A tryptophan on one of the target's helices sat at the heart of this binding site, among other aromatic side chains and near the C-terminal tail. The target was a BadM/Rrf2 family transcriptional regulator from Burkholderiaceae, and the binder was a 70-residue miniprotein. All structures and outcomes here came from computation, not from measurement.

Target: MKSTKFVTCCYIMSFVAAHAPQQLSTATIAKWVDTHAARARQLVSLLVKAELLKSVRGGAGGVMLNRKPTQITLFDIYVAAGDTDSSFFHIDNPFSAWSDHCSVHDVLVGVRADVAKQARKSLKAVKLSDVFVPWSEMASDR

Starting binder: SREERLEELREAVAEALRQQLGDEAANELLEGMSPQQLFWRGLLRPGARKASAAVVRRYRELISQFIAED

This is the structural model for those sequences.
Amino acid sequence: MKSTKFVTCCYIMSFVAAHAPQQLSTATIAKWVDTHAARARQLVSLLVKAELLKSVRGGAGGVMLNRKPTQITLFDIYVAAGDTDSSFFHIDNPFSAWSDHCSVHDVLVGVRADVAKQARKSLKAVKLSDVFVPWSEMASDR
Amino acid sequence: SREERLEELREAVAEALRQQLGDEAANELLEGMSPQQLFWRGLLRPGARKASAAVVRRYRELISQFIAED
């Protein structure tokens, strides 16, 4: 179901955020996000490296959020997942010997750049807190 | 027992979803779900009508118990 690192990282971050401030092992994360244990370890490591999660001392202590859900954007998760080149479509110039003279190529490069810019803007506009209601806010409490 | 807690979790999620989906649709949707599936279905989206505090507390308690079994 979840084939991309970005999407799986979004589920990992949401799961960890829903259980904040509880520390979670990567084995628990793998089970509850329904992904392979090795993949969960890889992705959690990327999220820790990006400082979105932090490892808790003690080896088997697990991970927890390193920022509040209101301070984490989907763009932060996208970058952490390792897709830093947002090539939405591949542009091969069939006339590579003419690389700078083809107006079709120039237009396509410009369109891809604009698509990437708009995608980054959209991802930055969505916070982890926008994706779900945290448990502390699910109740009608007065 | 585990089966009793699973049924109770399903009931808590169904109650939380009742106002969005109606009783019959919520029950049919949740039938046969694992604790993991019920966790993800039980998350409320921003702007959704909130469940009662008692339902939210029971949902959290049950999910935490299932996590502790792992």

That tryptophan was W32. The binder's third and fourth helices covered it and the target's F15, H19 and W135, while the loop between them followed the tail. Each variant was built on, and compared with, the best design so far, called the incumbent. Mutations always refer to the binder.

## Variant 1

K50->N/A51->I was predicted to weaken binding, and the starting design stayed. Loop residue K50 had lain along the target's E137 to S140, while A51 made backbone hydrogen bonds with M138 and S140. The variant could not be placed reliably, perhaps because asparagine lacked lysine's reach or isoleucine crowded the tail.

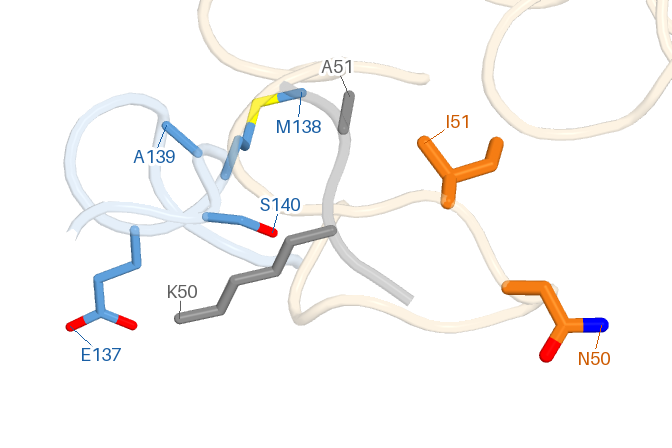
K50->N/A51->I laid onto the earlier pose near E137 to S140, with old side chains gray, new ones orange and target residues blue. Each close-up shows one of several predicted models, with close polar atoms joined by dashes; a bond that most other predictions lack is treated as absent in the text.

## Variant 2

L44->Q was expected to hurt badly and was dropped. The loop leucine had packed against the target's V133 and M138 and shared a backbone hydrogen bond with V133. No dependable binding mode emerged with glutamine, suggesting that this particular design relied on the nonpolar contact.

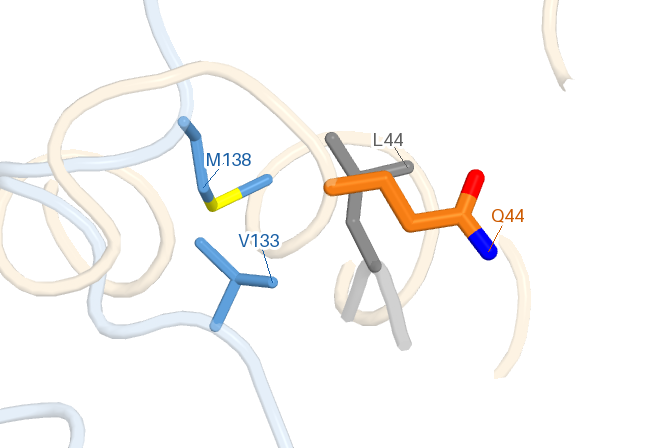
L44->Q laid onto the earlier pose beside the target's V133 and M138.

## Variant 3

A51->V/S64->D was predicted to stabilize the complex and became the incumbent. V51 kept the backbone bonds to the target's M138 and S140, so branching was tolerated there. On helix 4, S64 had grazed the target's Q22, and D64 also brushed H19 and W135. Binder K50 stopped packing on E137. These small shifts did not explain the gain.

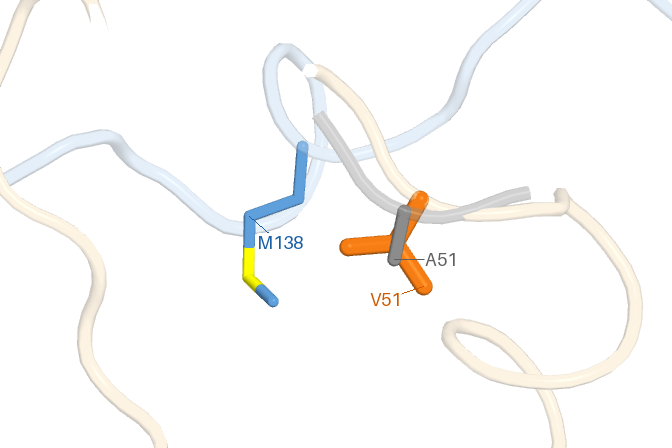
A51->V beside the target's M138.

## Variant 4

The single mutation L29->N was expected to enhance affinity and was kept. Neither residue made lasting contact with the target from this loop position. The benefit may have been indirect, as asparagine often suits turns.

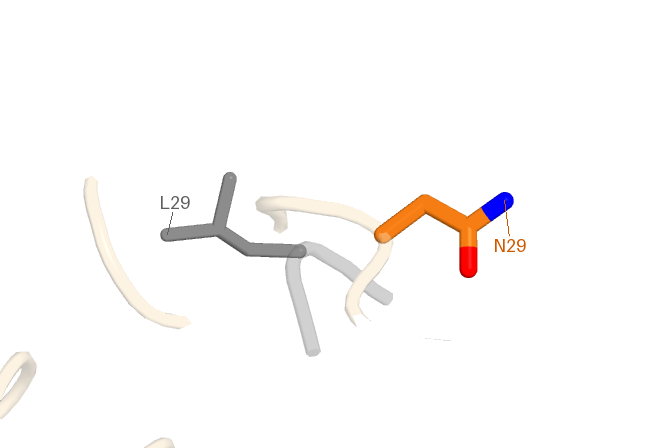
L29->N, with no target residue near enough to be drawn.

## Variant 5

P35->E/F39->L was predicted to destabilize the complex severely and was discarded. On helix 3, P35 had only skimmed the target's W32, but F39 had nestled among F15, A18, H19, W32 and W135. The variant's placement was uncertain. Leucine probably filled this aromatic pocket poorly, though the new charge at 35 may have contributed.

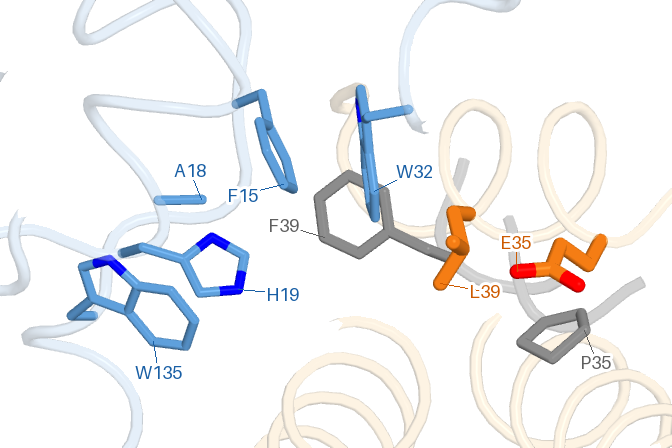
P35->E/F39->L with the target's F15, A18, H19, W32 and W135.

## Variant 6

A53->V was expected to reduce affinity sharply, leaving the incumbent in place. A53, on helix 4, had no persistent target contact, yet the variant lacked a credible pose. Valine favors helices less than alanine and may have disturbed the binder's own structure.

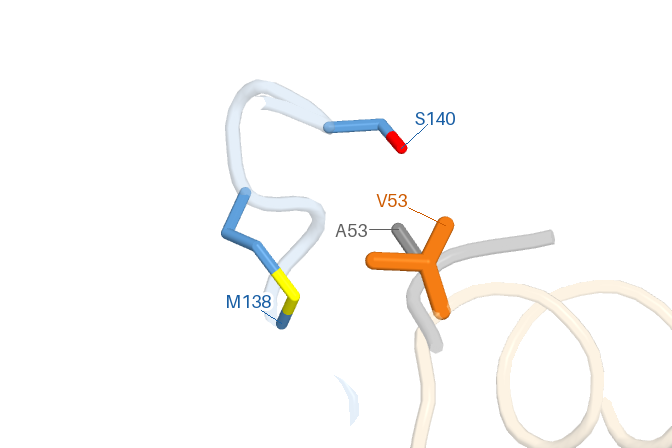
A53->V laid onto the earlier pose near the target's M138 and S140.

## Variant 7

F39->W/R60->K/F66->M was predicted to weaken binding and was not kept. W39 met the same pocket residues as F39, while on helix 4, K60 still touched the target's W135 and M66 still touched W32. Binder P35 gained packing on W32, but binder R2 came near the target's K31, a like charge. That repulsion or a poorer fit could have been the cost.

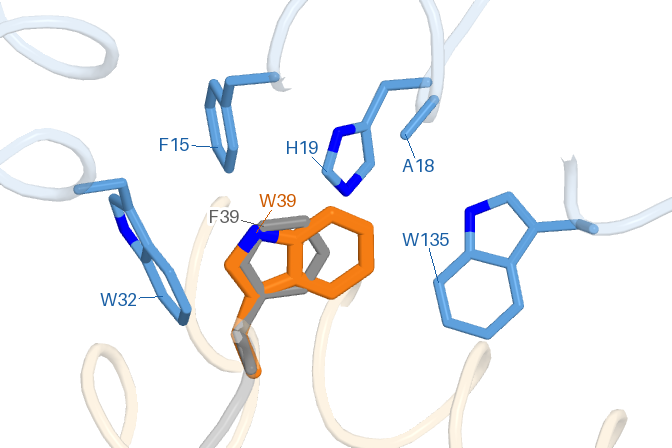
F39->W among the target's F15, A18, H19, W32 and W135.

## Variant 8

R45->D was expected to hurt greatly and was set aside. The loop arginine had made only glancing contact with the target's V133, but the variant could not be positioned with confidence. Charge reversal may have unsettled the loop or repelled the acidic residues of the target's tail.

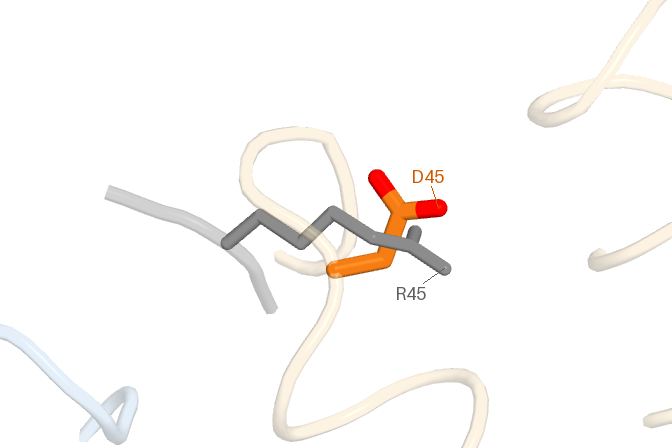
R45->D, with no target residue close enough to be shown.

## Variant 9

E28->Y/L44->Q/Y59->A was predicted to strengthen binding and replaced the incumbent. Binder position 28 stayed clear of the target. Q44 still packed on the target's V133, and a side-chain hydrogen bond to that residue's backbone replaced the backbone-to-backbone one. On helix 4, A59 only grazed W135, where Y59 had packed, and binder L43 now reached it. Binder P35 gained W32, while F39 left A18 and P46 left D130 and V131.

The same L44->Q had been costly in variant 2, so its effect evidently depended on the surrounding sequence. Removing the tyrosine may have allowed repacking around W135, but no mutation could be credited alone.

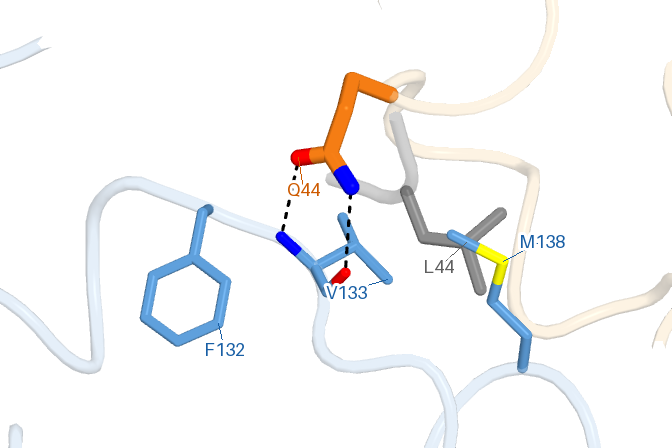
L44->Q with the target's F132, V133 and M138.

## Variant 10

A large loss of affinity was predicted for A48->F/I67->V, which was rejected. Loop residue A48 had rested on the target's M138, whereas F48 found no steady partner, perhaps being too bulky. On helix 4, I67 had spanned F15, H19 and W32, but the shorter valine reached only W32.

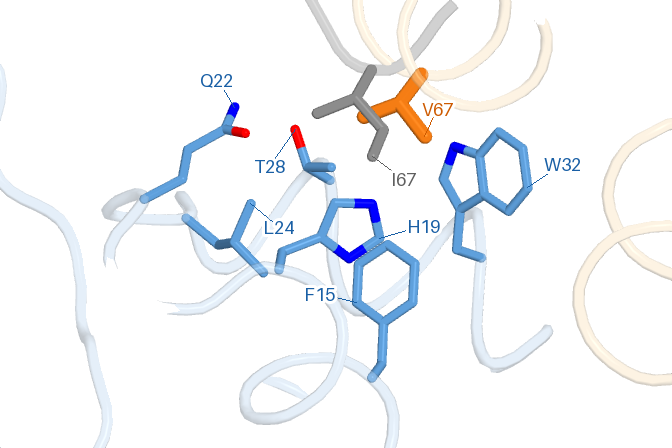
I67->V near the target's F15, H19, Q22, L24, T28 and W32.

## Variant 11

L21->E/D70->Q was expected to help and was carried forward. Position 21, on helix 1, had no stable target contact before or after. The terminal D70 had formed a salt bridge with the target's K31 and a hydrogen bond to W32, while Q70 merely brushed K31. Those polar bonds were apparently dispensable, though their loss did not account for the improvement.

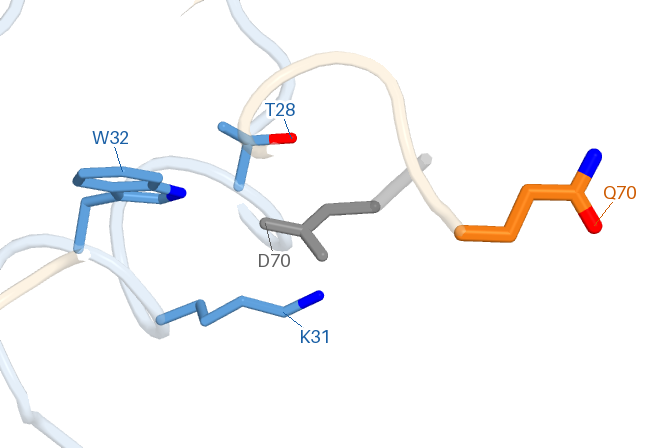
D70->Q near the target's T28, K31 and W32.

## Variant 12

F39->A/I63->L was predicted to weaken binding drastically and was abandoned. F39 had filled the pocket, and I63, on helix 4, had bridged the target's W32 and W135. No trustworthy pose remained. Removing the ring probably left a cavity, although leucine's different branching may also have mattered.

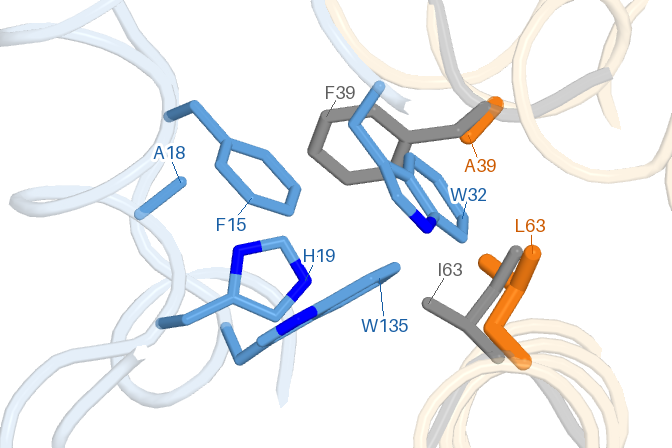
F39->A/I63->L with the target's F15, A18, H19, W32 and W135.

## Variant 13

A48->S/R49->K was expected to reduce affinity steeply, so the incumbent held. By now, A48 both packed on the target's M138 and made a backbone hydrogen bond with A139. Its loop neighbor R49 formed a salt bridge with E137, backbone bonds with A139, S140 and D141, and a further hydrogen bond to S140.

Neither replacement held the tail, and binder D64 and I67 lost the target's Q22 and F15, respectively. Lysine preserved the charge, so arginine's broad, hydrogen-bonding guanidinium group may have been what counted, although serine could have shared the blame.

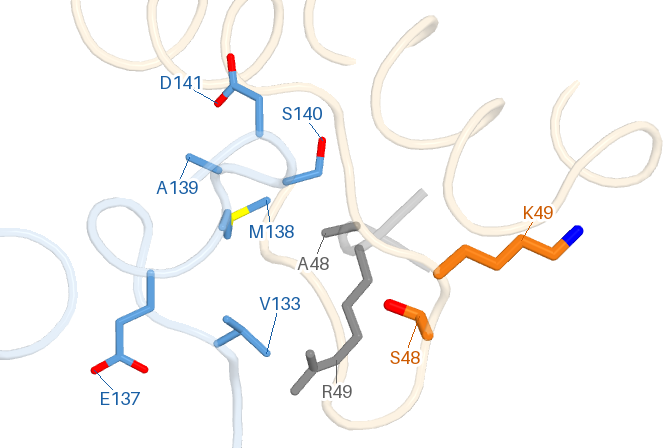
A48->S/R49->K with the target's V133 and E137 to D141.

## Variant 14

A48->G/F66->L was predicted to destabilize the complex markedly and was not adopted. The pose shifted, G48 lost the target's M138 and A139, and L66 only skimmed W32, where the phenylalanine had packed. Binder I67 also left F15. Glycine may have loosened the loop while leucine left W32 less covered.

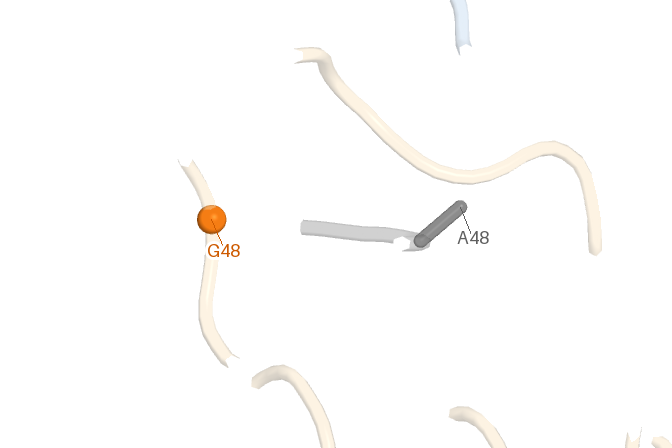
A48->G, with the old binder laid onto the new pose and no target residue near enough to be drawn.

## Variant 15

R49->H/R60->N/I63->L was expected to hurt considerably and was discarded. H49 gave up the arginine's network and just grazed the target's R142. N60 touched A139 instead of W135, and L63 kept W32 but lost W135. Binder F39 and A59 also left W135, and new contacts to it from L43 and V51 apparently did not compensate.

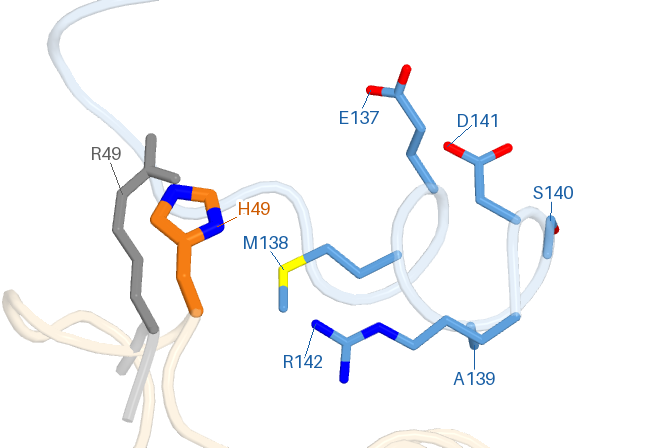
R49->H with the target's E137 to R142.

## Variant 16

Q44->L/R49->K was predicted to weaken binding greatly, and the incumbent remained. The restored leucine made a backbone bond with the target's V133 and packed on M138, which binder A48 no longer touched. K49 again failed to engage the tail. Its recurrence from variant 13 pointed to the loss of arginine, though that was never tested alone.

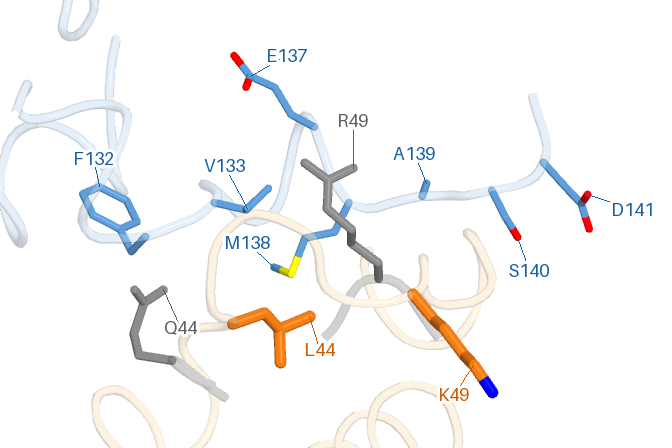
Q44->L/R49->K with the target's F132, V133 and E137 to D141.

## What this target wants

The best design was variant 11, carrying L21->E/E28->Y/L29->N/L44->Q/A51->V/Y59->A/S64->D/D70->Q. It had a confidently modelled interface and was predicted to bind far more strongly than the start.

Final binder: SREERLEELREAVAEALRQQEGDEAANYNLEGMSPQQLFWRGLQRPGARKVSAAVVRRARELIDQFIAEQ

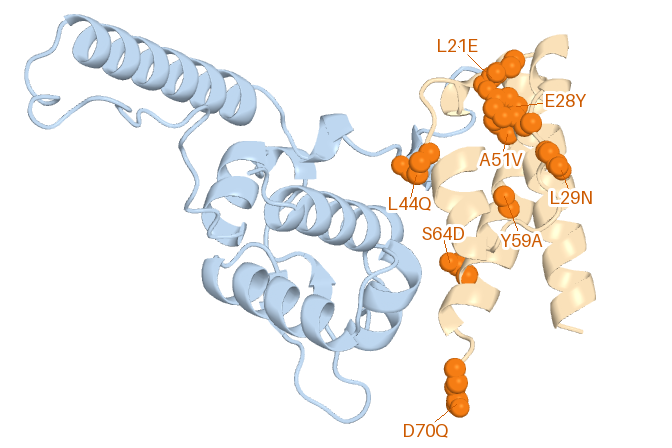
The final complex, with the target pale blue, the binder pale orange and side chains differing from the start as orange spheres.

The predictions favored a hydrophobic core on the target's aromatic patch. Binder F39 sat among F15, H19, W32 and W135, and every variant with a smaller or larger residue there fared worse. Binder I63 bridged the tryptophans, F66 covered W32, and I67 spanned F15, H19 and W32. Binder W40, never varied, packed on Y11, S14 and F15.

Along the target's tail, the predictions favored the binder's small A48 against M138 and its R49 bonded to E137 and A139 to D141. Binder Q44, bonded to V133, suited the later sequence, which also had alanine at 59. A salt bridge to the target's K31 was not required.

The predictions argued against aspartate at 45, valine at 53, and trimming or reshaping the core side chains. Even conservative swaps such as arginine to lysine or isoleucine to valine accompanied large predicted losses, though always alongside other mutations.